# A nanobody at the surface of a cupin

The target, a cupin from unclassified Betaproteobacteria: MPNHFSFDEPAPLPEIDFPRPDRLISGNPQRTTWNRYEREGVFAGEWACEVGAWRIEFGPHMHEYFQVISGRCRVTDDNGVTKEYGPGDSFVGGPGLAGTFEVIEPILKRYMIVDRPV

The starting nanobody: QVQLQESGGGLVQAGGSLRLSCTASGRTLSNYALGWFRQAPGKDREFVAAIRWFSGSTDNAGSVKGRFTISRDNAKNTVYLQMNSLKPEDTAVYYCAAQRSYGSYFDGRNLYWGQGTQVTVSS

Co-folded model of the target and the binder:
């Protein structure tokens, strides 16, 4: 795995999945992941998703940054705090975030996820 | 690509304990969640417990919280399910599962599956 690269390089083969039925709130959105980097609990890549919503729960060591490239999403935490993200907007979520992830318009985002005990 | 082999099932009386093991091979596990689902006769397969391999973070279904504990042994590529205070309703085939995951547990449908091991809890 190279120590640096551009997302303009050819994308890896995508991984396709759907939200787990017991977490699904609306729709049946396909989620497509092009993970470009993975090392010691650090991940980076691109992610696309159809319109839909499901429950999310971040573990005690999980951090995520993403920037929306196209589309729109909404995150509502279990304290009722709701924020929307459209093209160019950035999100940071940290350990213990629990709530709802909603895709309002089909989305493409670029992410970095860190899931490390220290 | 990931092969999973369960062991440790059997017959146990209500209130008893069992420990299930699942050994993984074929891939480096650092970006995987591993865990357990179960299927009782005539019912759908349901989530039981998961562990994020690298971080060690765990998640349990509400029905087993406080009674079941998931853990891992990095050196053996093995995940364990310690099942305490077993009830007849815990009777099921228990399946080890793995999913390549990016900061979440089993949040999707595309899992690698083991062959299953029977757990029977008599009253």
């Amino acid at each position: 795995m190279p120590n640096h690269f551009s997302f303009d390089e050819p994308a890896p083969l995508p991984e396709i999945d759907f939200p787990r039925p017991d977490r699904l709130i609306s729709g049946n959105p396909q989620r497509t992941t092009w993970n470009r980097y993975e090392r010691e609990g650090v991940f980076a890549g691109e992610w696309a998703c159809e319109v839909g919503a499901w429950r999310i729960e971040f573990g005690p060591h999980m951090h995520e940054y993403f920037q929306v490239i196209s589309g729109r999403c909404r995150v509502t935490d279990d304290n009722g705090v709701t924020k929307e993200y459209g093209p160019g907007d950035s999100f940071v979520g940290g350990p213990g975030l629990a709530g709802t992830f909603e895709v309002i318009e089909p989305i493409l985002k670029r992410y970095m996820i860190v899931d490390r005990p220290v | 690509q990931v092969q999973l082999q369960e062991s440790g099932g059997g017959l146990v009386q209500a209130g008893g304990s069992l420990r299930l093991s699942c050994t993984a091979s074929g891939r480096t596990l650092s970006n995987y969640a591993l865990g357990w689902f179960r299927q009782a006769p005539g019912k759908d397969r349901e989530f039981v417990a998961a562990i994020r391999w690298f971080s060690g973070s765990t998640d349990n279904a509400g029905s087993v919280k406080g009674r079941f504990t998931i853990s891992r042994d990095n050196a053996k590529n093995t995940v364990y399910l310690q099942m305490n205070s077993l009830k007849p309703e815990d009777t099921a085939v228990y399946y080890c599962a793995a999913q390549r995951s990016y900061g979440s547990y089993f949040d999707g449908r595309n899992l690698y599956w083991g062959q299953g091991t029977q757990v029977t809890v008599s009253s």

The site combines an exposed stretch from target Glu15 to Arg23, a strand surface bearing Thr33, Phe43 and Ile113, and an edge around Glu40 and Asp115. The binder meets it mainly through CDR2 and CDR3. All structures and binding outcomes here are computational predictions, not assay results. Numbering is sequential along each chain rather than by an antibody scheme.

Substitutions are always in the binder. Each trial modifies the running best, initially the starting nanobody, and is compared with it.

## CDR3 and the surrounding positions

### Trial 1. What do L34M, F54I, Y105S and L111Y do together?

Prediction: The combination is damaging, and no reliable pose emerges. Binder Phe54 originally lies against target Glu40, Gly41, Arg116 and Pro117, while the other three residues make little or no contact. Losing the ring may matter, but its effect is not isolated.

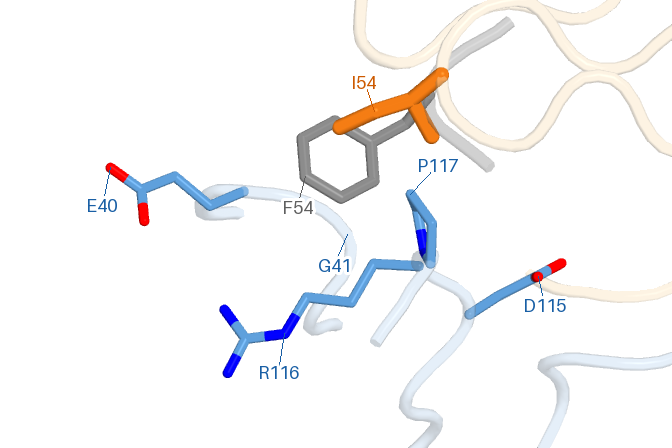
F54I near target Glu40, Gly41, Arg116 and Pro117, with the old side chain gray, the new one orange and target residues blue. The close-ups each come from a single predicted structure, whose polar contacts are dashed; a bond that most other predictions lack is treated as absent in the text.

### Trial 2. What happens with Y105E alone?

Prediction: It is tolerated, leaving modelled binding about the same. Where tyrosine only grazes target Pro60, glutamate forms a salt bridge with target Arg31 and a hydrogen bond to the Arg20 backbone. Binder Asp107 also moves close to the like-charged target Asp17, possibly offsetting these gains. The substitution is not kept.

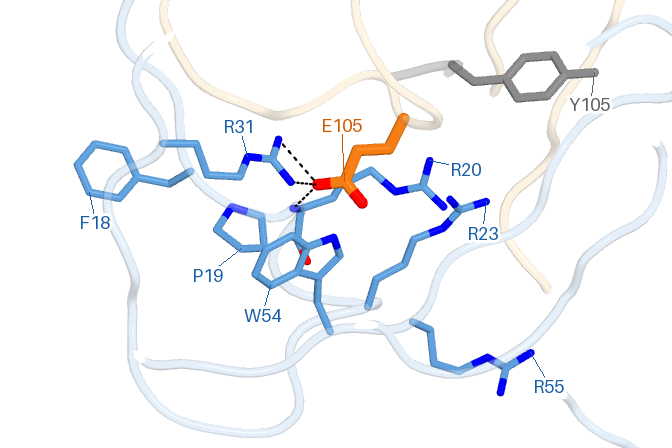
Y105E near target Arg20, Arg23 and Arg31.

### Trial 3. How does the binder respond to S55T, Y102D and S104Y?

Prediction: The modelled interface deteriorates sharply, with no dependable pose. Binder Tyr102 originally hydrogen-bonds to target Glu15 and rests on Thr33, Asn35 and Phe43. Aspartate would remove that ring and bring negative charge near Glu15, though the other substitutions could also contribute.

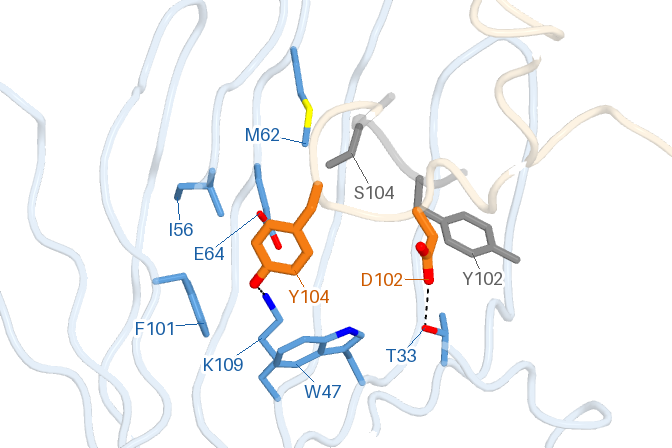
Y102D and S104Y with target Thr33, Trp47, Met62 and Glu64.

### Trial 4. What follows from S104F, Y105E, D107N and R109D?

Prediction: Modelled affinity increases, and this becomes the running best. Binder Phe104 reaches target Trp47 and Ile113, where serine offered almost no contact, and Glu105 pairs with target Arg31. Binder Asn107 hydrogen-bonds to target Asp17 without aspartate's charge, while Asp109 makes fewer contacts than arginine did. Hydrophobic burial and reduced repulsion at 107 are plausible reasons, but the credit is shared.

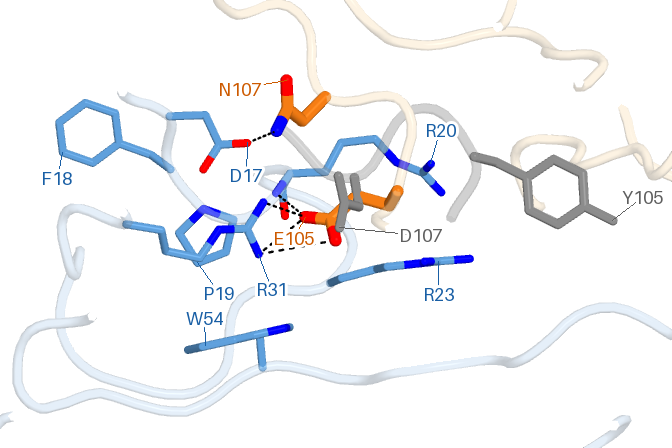
Y105E and D107N beside target Asp17, Arg20 and Arg31.

## CDR2 and the adjoining CDR3 surface

### Trial 5. What is the effect of R52V?

Prediction: The variant is a poorer predicted binder. Binder Arg52 forms a salt bridge with target Asp115, which the short, uncharged valine hardly reaches. The lost charge pair is the likely cause.

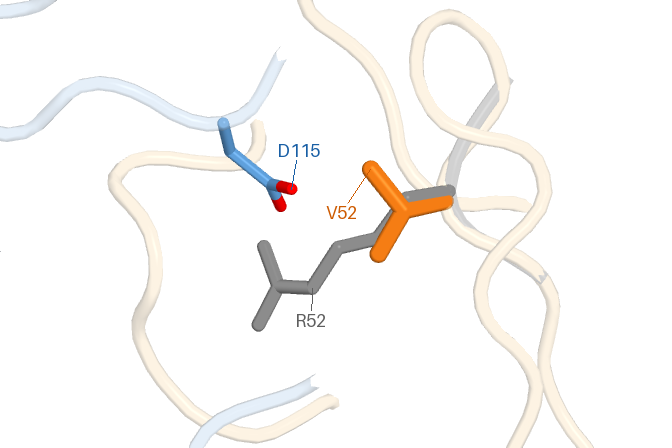
R52V beside target Asp115.

### Trial 6. How do F54L, S55R and S101D fare?

Prediction: They are severely damaging, and the binder cannot be placed with confidence. They remove the ring at 54 and the hydrogen bond from binder Ser55 to target Asp115. A bulky arginine near target Arg116, or an aspartate near Phe43, could add to the penalty.

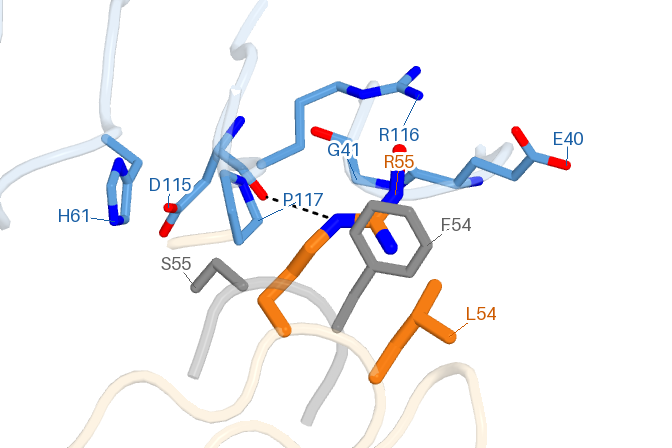
S55R and F54L among target Glu40, Asp115, Arg116 and Pro117.

### Trial 7. What about S57T, S101T, G103D and N110Y?

Prediction: Modelled affinity decreases greatly, and the pose is uncertain. Binder Asn110 hydrogen-bonds to the backbone of target Ile16 before the change, while the other three residues only skim the surface. These sparse contacts do not explain so large a loss.

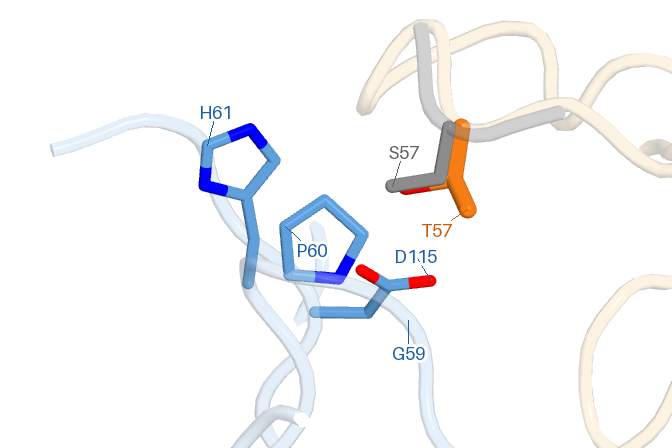
S57T near target Pro60, His61 and Asp115.

### Trial 8. What comes of F54H, S57Y and Y102R?

Prediction: This is a much poorer predicted binder. Binder Arg102 gains salt bridges to target Glu15 and Asp17, and Tyr57 settles on target Gly59 and Pro60. However, binder His54 loses target Gly41 and Pro117, and Ser55 loses its hydrogen bond to target Asp115. The new charge pairs apparently cannot compensate.

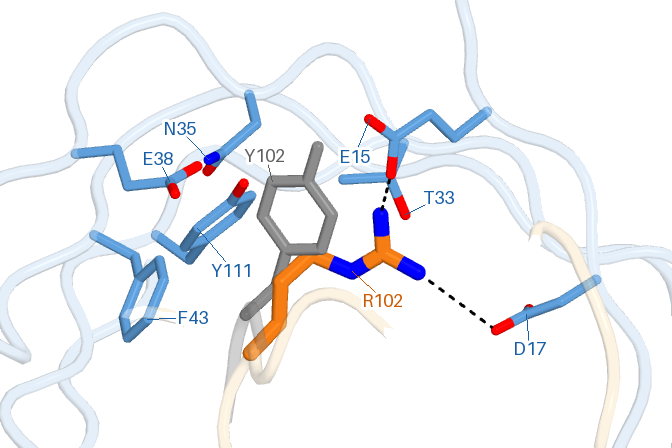
Y102R among target Glu15, Asp17, Thr33 and Phe43.

### Trial 9. What changes with F54Y, G103L and F106L?

Prediction: The set is advantageous and becomes the running best. Binder Tyr54 preserves the phenylalanine's contacts, and position 106 stays peripheral. Binder Leu103 adds packing against target Glu15 and Thr33, and its neighbors Ser101 and Phe104 now meet target Phe43. Fuller coverage of the strands may outweigh the lost salt bridge from binder Arg100 to target Glu15.

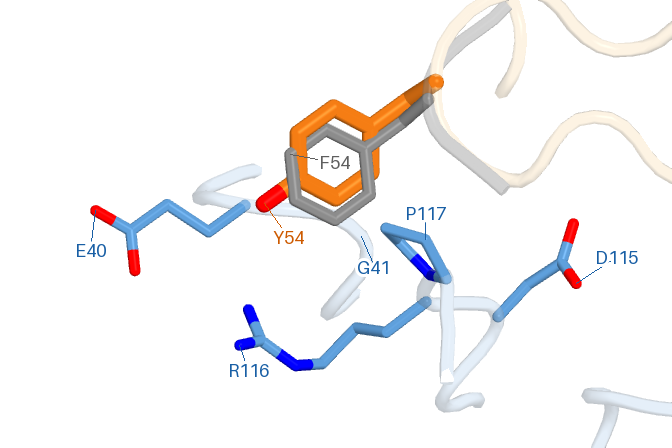
F54Y against target Glu40, Gly41, Arg116 and Pro117.

### Trial 10. How do R52K, S55A, R100K and L103Y affect binding?

Prediction: The modelled interface deteriorates markedly. Both lysines maintain salt bridges, but binder Ala55 has no hydroxyl to offer target Asp115. Binder Tyr103 reaches toward target Met62, Glu64 and Lys109 instead of leucine's partners, and Ser101 loses target Glu38 and Phe43. This rearrangement may cost more than it gains.

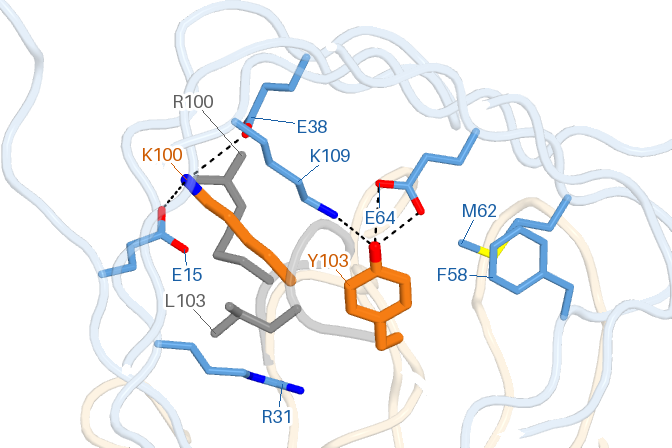
L103Y and R100K near target Glu15, Glu38, Met62 and Glu64, with the old binder laid onto the new pose.

### Trial 11. What results from Y54H, N107L, G108L and N110I?

Prediction: The group is highly damaging and yields no trustworthy pose. In the running best, binder Asn107 hydrogen-bonds to the backbone of target Phe18 and Pro19, and Asn110 to target Glu15. Hydrocarbon side chains cannot make these bonds, although the changes at 54 and 108 may matter too.

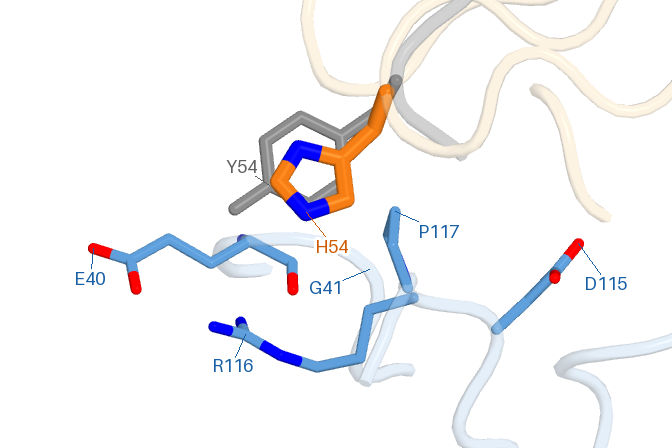
Y54H near target Glu40, Gly41, Arg116 and Pro117.

## CDR3 along the target's strands

### Trial 12. What does E105S do?

Prediction: Modelled affinity increases, giving a new running best. Glutamate's salt bridges with target Arg23 and Arg31 give way to a serine hydrogen bond with target Asp17. The backbone of binder Leu103 now bonds to target Arg31, and Tyr102 gains packing on target Thr33 and Glu38. The smaller residue may let the loop seat better.

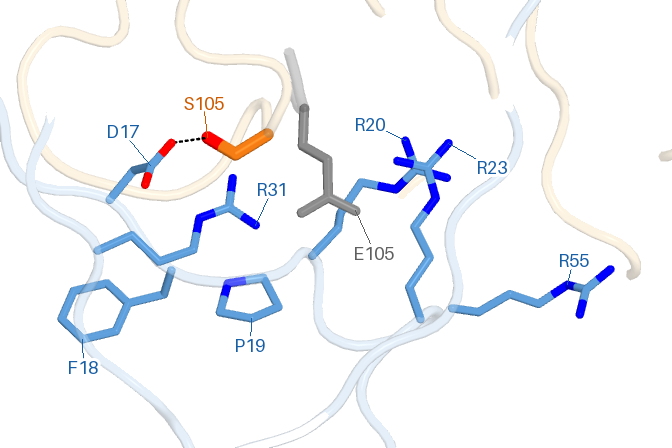
E105S among target Asp17, Arg20, Arg23 and Arg31.

### Trial 13. What happens with Y54L, Y102W, N107D and D109E?

Prediction: The result is a far poorer predicted binder. Binder Leu54 misses target Gly41 and Pro117, and Trp102 loses both the hydrogen bond to target Glu15 and contact with Thr33. Binder Asp107 places negative charge near target Asp17, while Glu109 retains the backbone pairing with target Ile16. Any of the first three could be responsible.

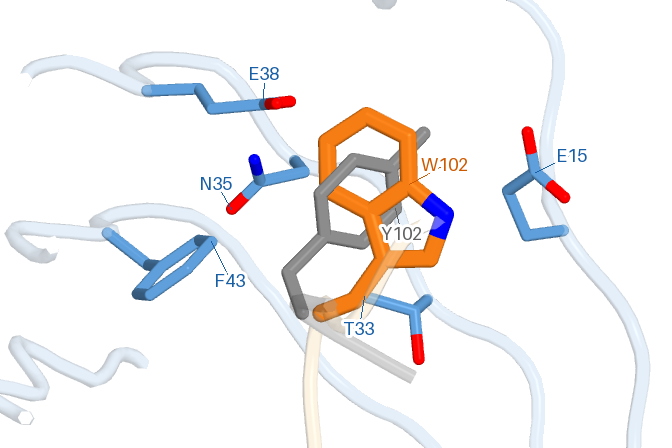
Y102W against target Glu15, Asn35, Glu38 and Phe43.

### Trial 14. How do N31F, D59E, F104V and S105A play out?

Prediction: Modelled affinity decreases steeply, and the pose shifts. Binder Val104 leaves the patch of target Phe43, Met62 and Ile113, and Ala105 loses the hydrogen bond to target Asp17. Binder Phe31 adds contact with target Phe43, and Glu59 keeps its salt bridges, but these seem unable to make up for the looser CDR3.

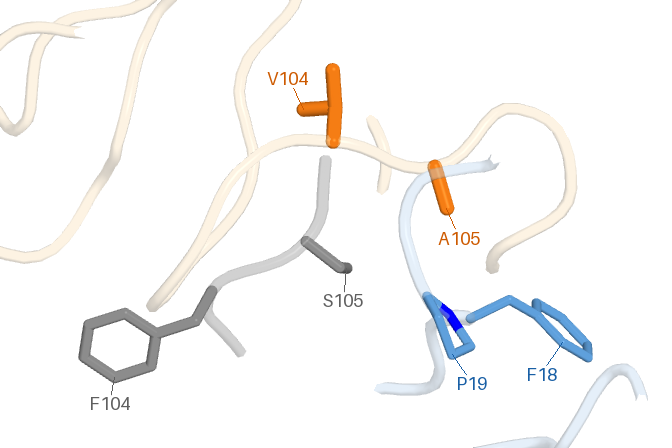
F104V and S105A with target Phe18 and Pro19, the old binder laid onto the new pose.

### Trial 15. What is the effect of F104S alone?

Prediction: It is strongly damaging. Phenylalanine covers target Phe43, Met62 and Ile113, whereas serine makes no lasting contact. Binder residues 101 to 103 also lose contacts, suggesting that the ring anchors the loop.

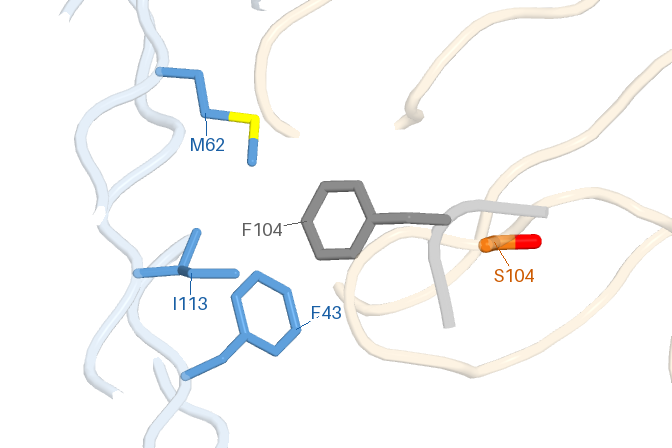
F104S near target Phe43, Met62 and Ile113.

### Trial 16. And what of F104I?

Prediction: The modelled interface deteriorates greatly. Isoleucine only brushes target Met62 and misses Phe43 and Ile113. Being hydrophobic is apparently insufficient here without the ring's reach and flat shape.

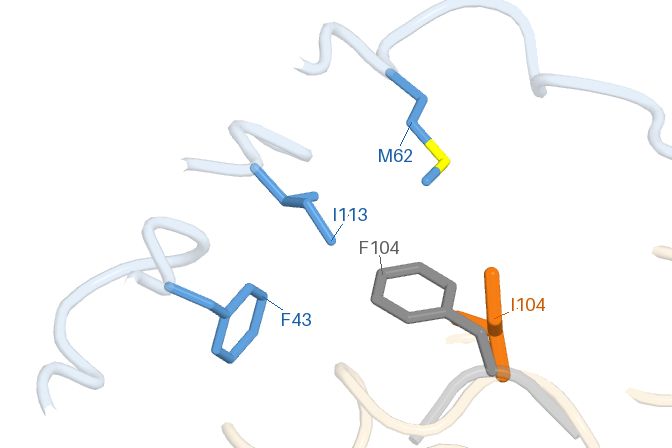
F104I near target Phe43, Met62 and Ile113.

### Trial 17. What does Y102R do on its own?

Prediction: Modelled affinity decreases substantially. Arginine keeps contact with target Phe43 but turns toward Tyr111 and Ile113, giving up Glu15, Thr33, Asn35 and Glu38. It forms no salt bridge in this design. Tyrosine's broad ring and hydroxyl seem to suit this partly polar surface better.

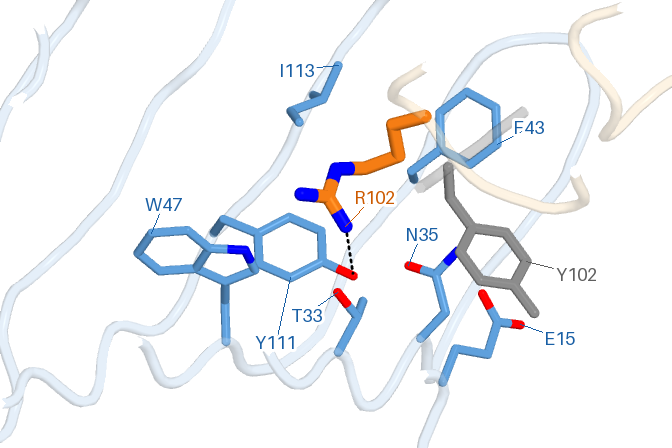
Y102R among target Glu15, Phe43, Tyr111 and Ile113.

## The complete interface

The overall best comes from trial 12: QVQLQESGGGLVQAGGSLRLSCTASGRTLSNYALGWFRQAPGKDREFVAAIRWYSGSTDNAGSVKGRFTISRDNAKNTVYLQMNSLKPEDTAVYYCAAQRSYLFSLNGDNLYWGQGTQVTVSS

It differs from the start by F54Y, G103L, S104F, Y105S, F106L, D107N and R109D. It is a far better predicted binder, with a confidently modelled interface.

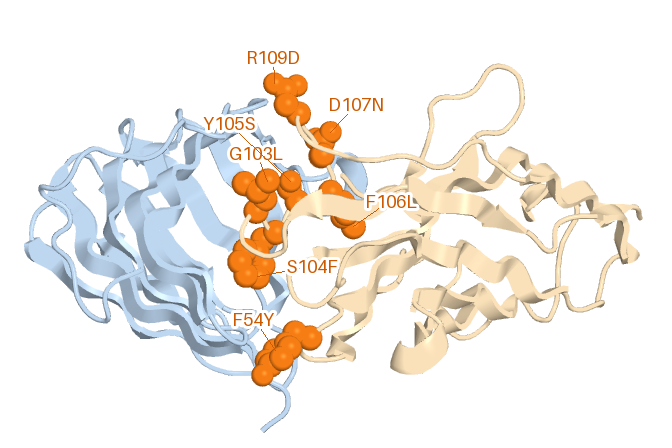
The final complex, with the target pale blue, the binder pale orange and side chains that differ from the start as orange spheres.

## What this target wants

The predictions favor two aromatic anchors in CDR3: Phe104 on target Phe43, Met62 and Ile113, and Tyr102 across target Thr33, Asn35 and Phe43 with a hydrogen bond to Glu15. At binder position 105 they prefer serine, bonded to target Asp17, over glutamate. In CDR2 they favor Arg52 paired with target Asp115.

Other preferences rest on combined substitutions and are less certain. These are phenylalanine or tyrosine at binder position 54 against target Gly41 and Pro117, a hydroxyl at 55 for target Asp115, leucine at 103 over target Thr33, and neutral asparagine at 107 along the backbone of target Phe18 and Pro19.

The predictions argue against shrinking the ring at 104, putting arginine at 102 or removing the charge at 52, and more tentatively against an acid at 107 near target Asp17. Although the site is rich in charged residues, extra salt bridges alone do not ensure better predicted binding, and close aromatic packing appears to count for more.